# A nanobody interface on a Pseudomonas syringae chemotaxis protein

## The starting design and its site

The starting design was a nanobody (VHH) modelled against a largely helical surface of a chemotaxis protein from the Pseudomonas syringae group.

Target sequence: MEVNLSSEGKAAASSSSRDADIEQSGLPASVQKILKGIRELQRKIEETMDQLQKVLNDQSLDPEERRTKAAALQTVLSTLQAQVSNSTADLSSLMNSLKSSDSDKTKAGMLVLAKM

Starting binder sequence: EVQLVESGGGLVQPGGSLRLSCAASGRLILLYLMAWYRQAPGKGRELVAGINLYGYTDYADSVKGRFTISRDNAKNTLYLQMNSLRPEDTAVYYCAASNSRSAYGLSVDPSEFDYWGQGTLVTVSS

Here is the predicted structure of the unmutated complex.
């Protein structure tokens, strides 16, 4: 029996496969929630980077329009990078309060880096 | 298309500190994987520290705890704070940038970096 996924199912599966390793990690649910939040911030950074590069390379924009759009996107990127830093600190603080093993801390760190 | 210019090198006693700067122009450094490399006489370039577009950092084992990479996006400048300097830190230090967002930021092949500065000399000698 062949399992058929719709376009929406394939998109959801692709997004879900990005988090499947977190869900199958054996880490506590509260840790998994922060990791998923970090992954979402990473995705937003990637999307905003793509937008910024498109704006910077878009020769149909006059120089002032390009500068204005780029500055707005740079502000968004800086904000998202700060949010990653804050969430990473929250992850570390949570795992310390849970007295997580060194093995679990290493696993969480690898999960943060695996989707870079 | 990005130009990188290092500064801040010089002669320093063992145990001293220096702060290297890498001023970038042409493109925003927040779009790049950024790194510091160094090259001692007669040796190849070795990674010192890297920072990726998410702000994650990593360091060569030989400098962990002594060196800190950072960036100032508003000034479009990358920094390397070097503390507790040792004679073996003597080298030309290079700022480098990679276009590749799939470049695993903190491993290590210099061929993955597309743009390089001209370097700044750090000499640690008594």
């Amino acid at each position: 029996m062949e399992v058929n996924l719709s376009s929406e199912g394939k998109a959801a599966a692709s997004s879900s496969s990005r988090d499947a390793d977190i869900e199958q990690s054996g880490l506590p649910a509260s840790v998994q929630k922060i990791l998923k939040g970090i992954r979402e911030l990473q995705r937003k950074i990637e999307e905003t980077m793509d937008q910024l590069q498109k704006v910077l390379n878009d020769q149909s924009l006059d120089p002032e329009e390009r500068r204005t759009k780029a500055a707005a996107l740079q502000t968004v990127l800086s904000t998202l990078q700060a949010q990653v830093s804050n969430s990473t600190a929250d992850l570390s603080s949570l795992m310390n309060s849970l007295k997580s093993s060194d093995s679990d801390k290493t696993k969480a760190g690898m999960l943060v880096l695996a989707k870079m | 298309e990005v130009q990188l210019v290092e500064s801040g090198g010089g002669l320093v006693q063992p145990g001293g500190s220096l702060r290297l700067s890498c001023a970038a122009s042409g493109r925003l450094i927040l779009l790049y994987l950024m790194a510091w490399y160094r090259q001692a006489p007669g040796k190849g370039r070795e990674l010192v520290a890297g920072i990726n577009l998410y702000g994650y950092t990593d360091y060569a084992d030989s400098v962990k705890g002594r060196f800190t990479i950072s960036r100032d996006n508003a000034k479009n400048t990358l920094y390397l704070q070097m503390n507790s300097l040792r004679p073996e830190d003597t080298a030309v230090y290079y700022c480098a940038a990679s276009n590749s967002r799939s470049a695993y930021g903190l491993s290590v092949d210099p061929s993955e970096f597309d743009y390089w500065g001209q370097g700044t000399l750090v000499t640690v000698s008594s």

Residues are numbered sequentially along each chain, not by an antibody scheme. In the binder's CDR1, L28 and L30 lay against target Q74, and L31 against target M49. In CDR2, L53 also met M49 and formed a backbone hydrogen bond with target Q81, while Y54 and Y56 covered a patch around target Q42 and M116. Framework residue N73 hydrogen-bonded to target Q81, and R101 of CDR3 formed a salt bridge with target D50.

All structures were predicted, and each effect was obtained by comparing computed interfaces, not by measurement. Each mutant was built on the best design so far, the incumbent, and judged against it.

## CDR1 and the tyrosines of CDR2

With R27W + Y54A, the binder was expected to bind far less tightly, and the starting design remained the incumbent. R27 had made no stable contact, whereas Y54 had rested against target Q42, I45, E46 and M116 and hydrogen-bonded to E46. The mutant could not be placed reliably on the target. Loss of the tyrosine ring and hydroxyl was the likelier cause, although the two edits were not separated.

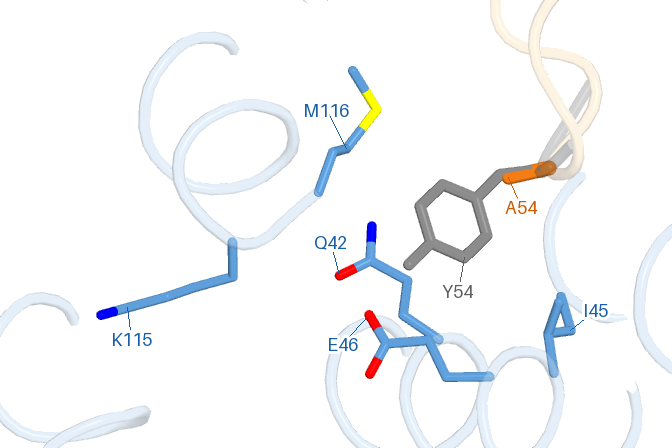
Y54A, laid onto the earlier pose, with the old side chain in gray, the new one in orange and target Q42, I45, E46, K115 and M116 in blue. Dashes in these pictures mark polar contacts in a single prediction; some don't hold up in repeat predictions, and the text doesn't count them.

The next mutant carried L30T + Y56L. Its predicted affinity was raised, and it became the incumbent. Position 30 exchanged its contact with target Q74 for one with L77 and a hydrogen bond to Q81, as threonine's methyl and hydroxyl groups allow. Position 56 gave up a hydrogen bond to target Q42 and contact with M116, kept V84 and V112, and added T88. Leucine plausibly suited this methyl-rich patch, but the gain could not be assigned to either edit alone.

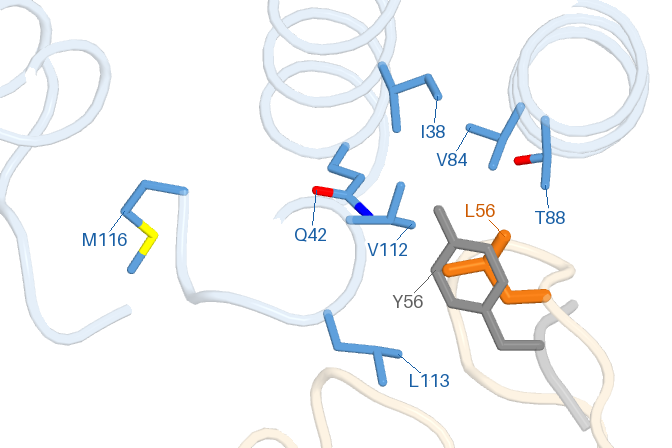
Y56L, shown with target residues including Q42, V84, T88, V112 and M116.

## Around target M49, V112 and L113

R101H was expected to leave binding about as it was, and was not carried forward. The arginine had leaned on target M49 and paired with D50, while the shorter histidine only grazed M49. The salt bridge therefore seemed to contribute little, as is common for charge pairs that compete with water.

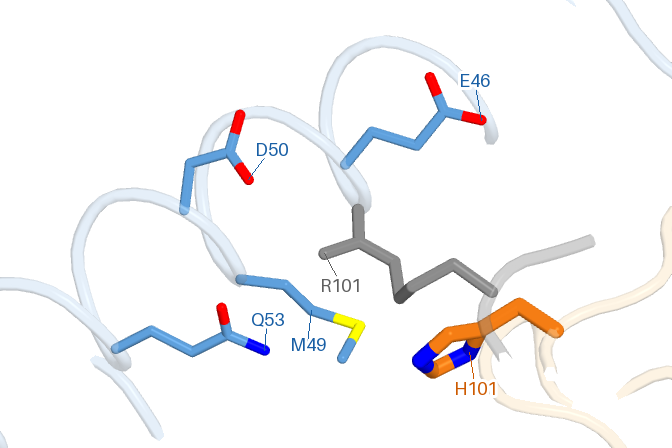
R101H beside target E46, M49, D50 and Q53.

With L56R, the binder was predicted to bind far less tightly, so leucine stayed. L56 had nestled against target V84, T88 and V112, and the mutant had no dependable binding mode. This mostly nonpolar patch probably could not compensate a long, charged side chain for the water it would have to shed.

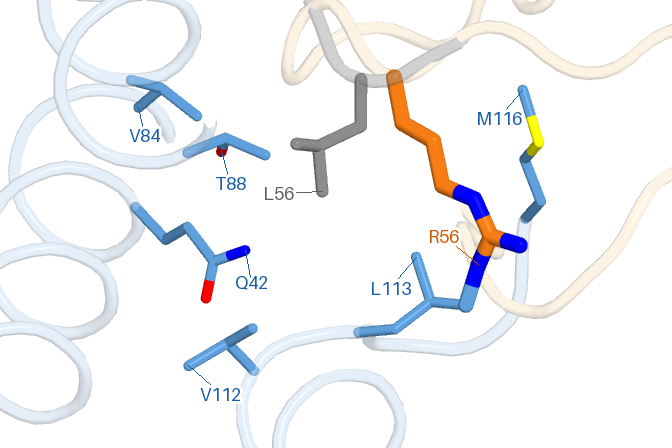
L56R among target Q42, V84, T88, V112, L113 and M116.

In the case of L31N, modelled affinity fell far below that of the incumbent, and the edit was discarded. L31 had contacted target M49 and Q53, but with asparagine the complex became uncertain. Because the two side chains are similar in size, the likely difficulty was a polar amide where the methionine favored a hydrocarbon partner.

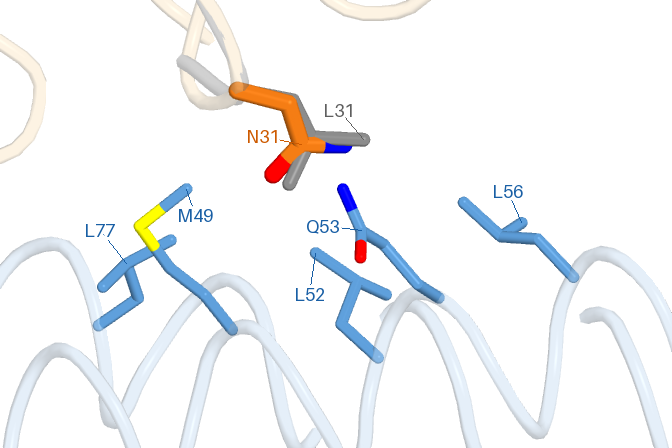
L31N, superimposed on the earlier pose, with target M49, L52, Q53, L56 and L77.

G105E was expected to make little difference to binding, and the incumbent stood. The glycine had only brushed target L113, and glutamate found no lasting partner. Binder Y104 also lost its contact with target K115, which suggested that this contact was dispensable.

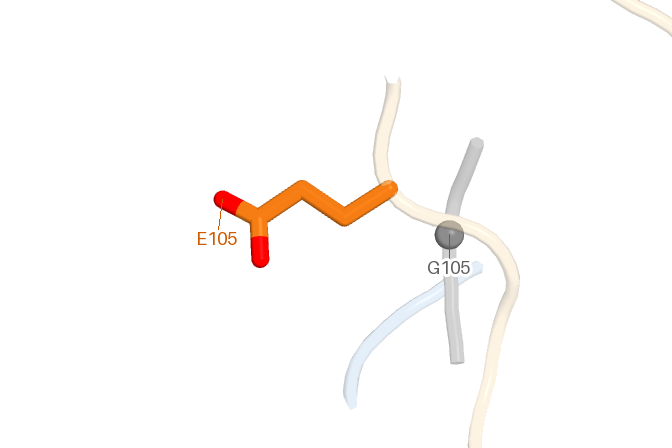
G105E, with the old binder laid onto the new pose and no target residue close enough to draw.

## Binder positions 31 and 55

With L31F, the binder was expected to bind more tightly, and this mutant became the incumbent. Phenylalanine retained the leucine's contacts with target M49 and Q53 and extended to target L52 and L56. The larger ring appeared to cover more of this hydrophobic helical face without introducing a polar group. The contact between binder Y104 and target K115 was again lost.

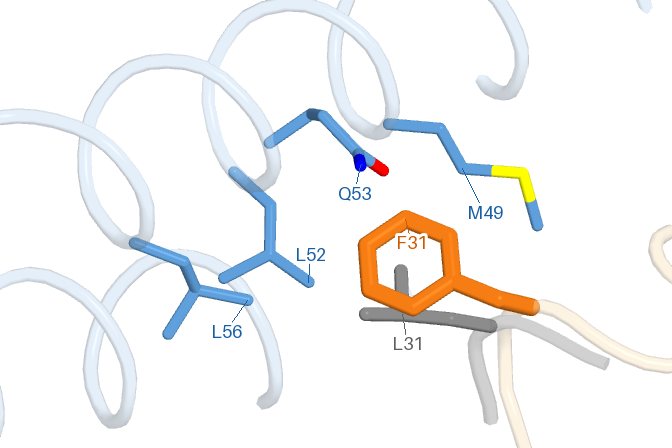
L31F against target M49, L52, Q53 and L56.

G55N followed. It raised the predicted affinity relative to the incumbent and was carried forward. Where glycine had scarcely reached target Q81, asparagine lay against that residue and hydrogen-bonded both to its backbone and to target S85. An amide can donate and accept hydrogen bonds, which probably suited this polar stretch of helix.

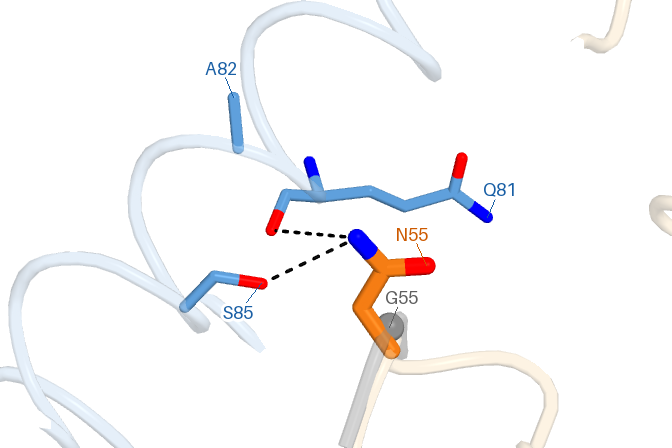
G55N alongside target Q81, A82 and S85.

F31Y + N55S was expected to weaken binding, and neither edit was kept. Y31 formed hydrogen bonds to the backbone of target M49 and Q53 and still lay against M49 and L52, but lost the phenylalanine's packing with target Q53 and L56. S55 touched target Q81 without the hydrogen bonds that asparagine had made. Either edit could have been responsible, and the new bonds at position 31 were evidently not enough to offset the losses.

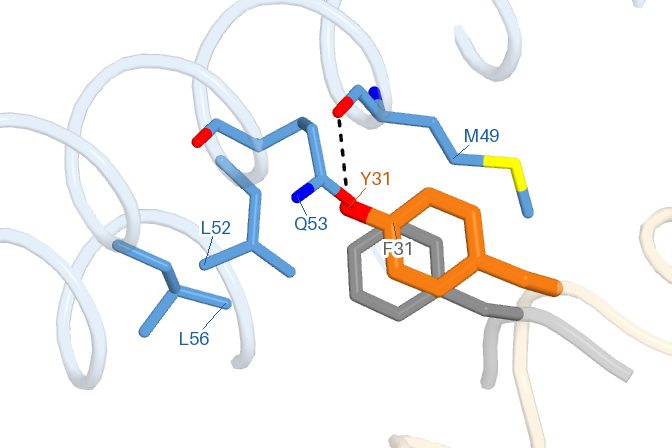
F31Y with target M49, L52, Q53 and L56.

## Near target L113, M116 and Q74

With Y104H, the binder was predicted to bind about as tightly as the incumbent, which was retained. By this stage Y104 made only glancing contact with target L113 and M116, and histidine made none that persisted. There was apparently little to lose in this arrangement of CDR3.

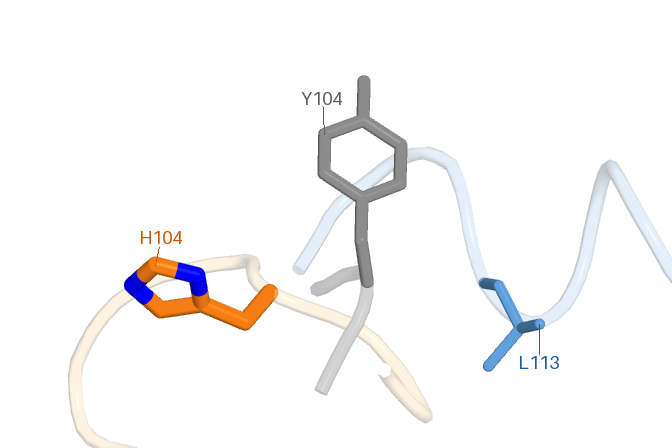
Y104H near target L113.

For Y54L, computed affinity was greatly lowered, and the tyrosine was kept. Y54 had contacted target Q42, I45, E46 and M116, with a hydrogen bond to E46, whereas the leucine mutant yielded no trustworthy placement. Together with the earlier alanine-containing mutant, this suggested that a nonpolar side chain alone was insufficient. Whether the flat ring or the hydroxyl mattered more remained unresolved.

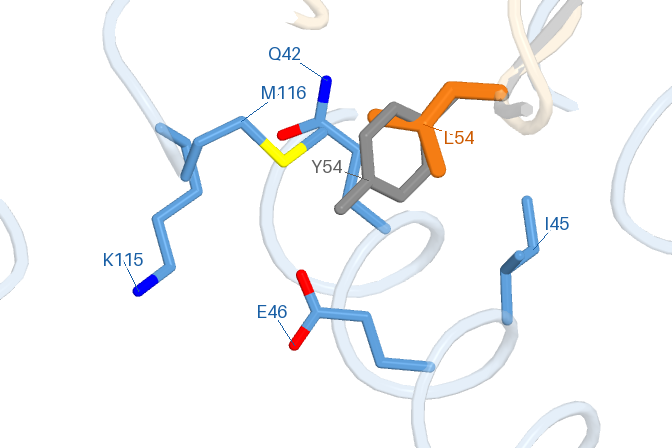
Y54L, laid onto the earlier pose, with target Q42, I45, E46, K115 and M116.

L28Q was expected to weaken binding severely and was set aside. Leucine had sat against target Q74, which glutamine hardly reached, and the hydrogen bond from binder T30 to target Q81 also disappeared. L28 may therefore have helped to position CDR1, a larger role than its modest direct contact implied.

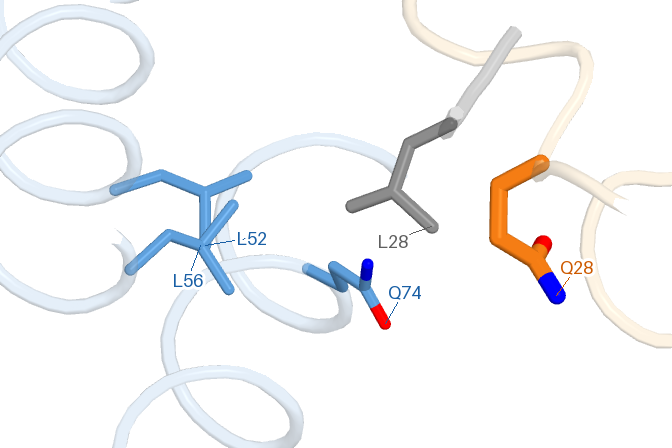
L28Q beside target L52, L56 and Q74.

## Position 31 and the CDR3 loop

With F31L + A103S, the binder was expected to bind less tightly, and the incumbent was unchanged. Leucine held on to target M49 and Q53 but no longer reached target L52 and L56, while position 103 had no stable contact before or after. Since L31F alone had earlier been favorable, its reversal was the probable cause.

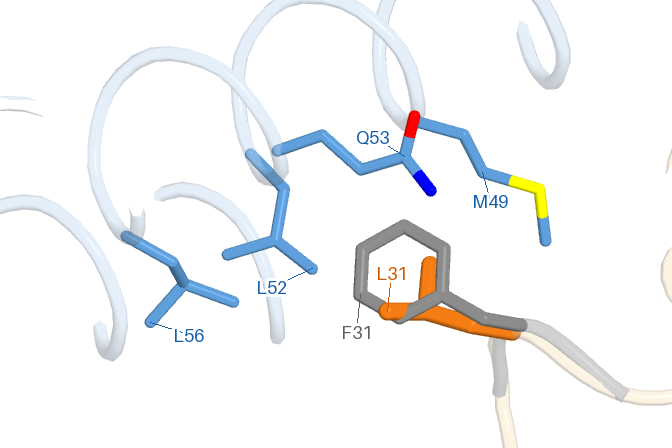
F31L facing target M49, L52, Q53 and L56.

The next edit was S102K. Predicted affinity was neither appreciably raised nor lowered, and serine was retained. Neither residue engaged the target consistently, so the added length and positive charge presumably went unused.

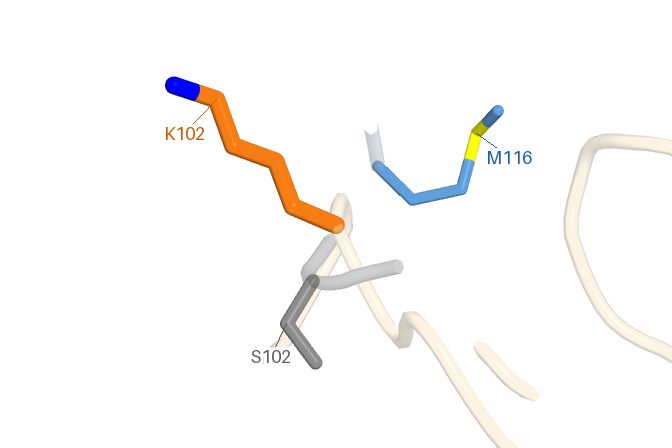
S102K, shown with target M116.

G105A was expected to improve binding, and the mutant became the incumbent. Direct contacts did not explain this, since neither glycine nor alanine held any. Elsewhere, binder Y54 gained contact with target L113, R101 formed a salt bridge with target E46, and Y104 hydrogen-bonded to the backbone of target G109, while T30 lost touch with target L77. Alanine restricts the backbone more than glycine does and may have settled CDR3 against the target. Glutamate also restricts it, however, and had brought no gain in an earlier incumbent, so small size or the intervening edits may have mattered too.

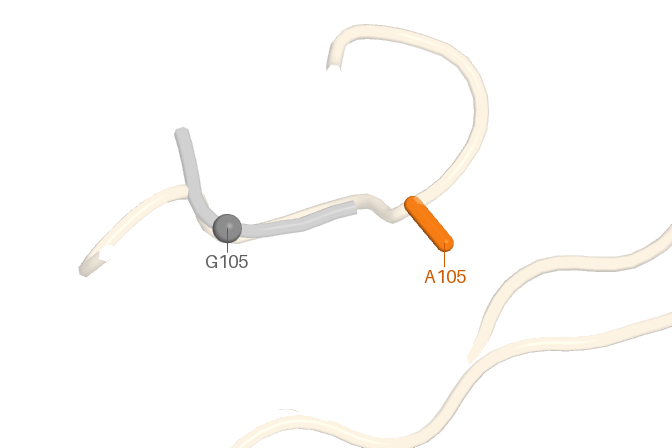
G105A, with the old binder superimposed on the new pose and no target residue near enough to show.

With F31W, the binder was predicted to bind far less tightly, and phenylalanine stayed. F31 had fitted against target M49, L52, Q53 and L56, but the tryptophan mutant could not be positioned with any certainty. The fused rings were probably too bulky for a site that had favored phenylalanine over leucine and had not tolerated the small, polar asparagine.

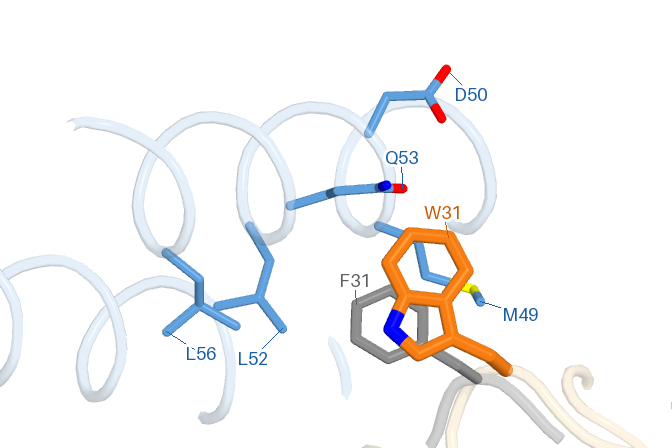
F31W among target M49, D50, L52, Q53 and L56.

## The interface as a whole

The best design overall carried L30T + L31F + G55N + Y56L + G105A. It was predicted to bind far better than the starting design, and its interface was modelled with confidence.

Final binder sequence: EVQLVESGGGLVQPGGSLRLSCAASGRLITFYLMAWYRQAPGKGRELVAGINLYNLTDYADSVKGRFTISRDNAKNTLYLQMNSLRPEDTAVYYCAASNSRSAYALSVDPSEFDYWGQGTLVTVSS

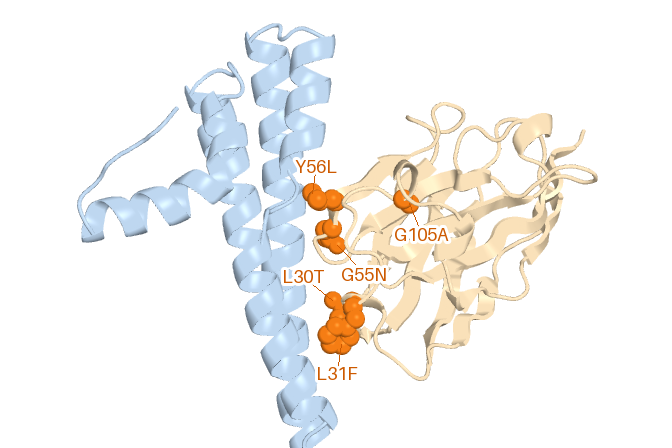
The final complex, with the target in pale blue, the binder in pale orange and the side chains that differ from the start as orange spheres.

The predictions favored an interface carried by CDR1 and CDR2. On the nonpolar side, they favored leucine at binder position 28 against target Q74, phenylalanine at 31 on the helical face around target M49 and L52, and leucine at 56 beside target V112. Where the target offered polar partners, they favored tyrosine at 54 for target E46 and asparagine at 55 for target Q81 and S85. Binder T30, L53 and N73 added hydrogen bonds to target Q81, although T30 was introduced only together with L56, and L53 and N73 were never varied.

CDR3 tolerated several substitutions, and there the predictions preferred a small alanine at 105, with no benefit from added charge at 102 or 105. They argued against polar amides at 28 and 31, tryptophan at 31, arginine at 56, and an aliphatic side chain in place of the tyrosine at 54.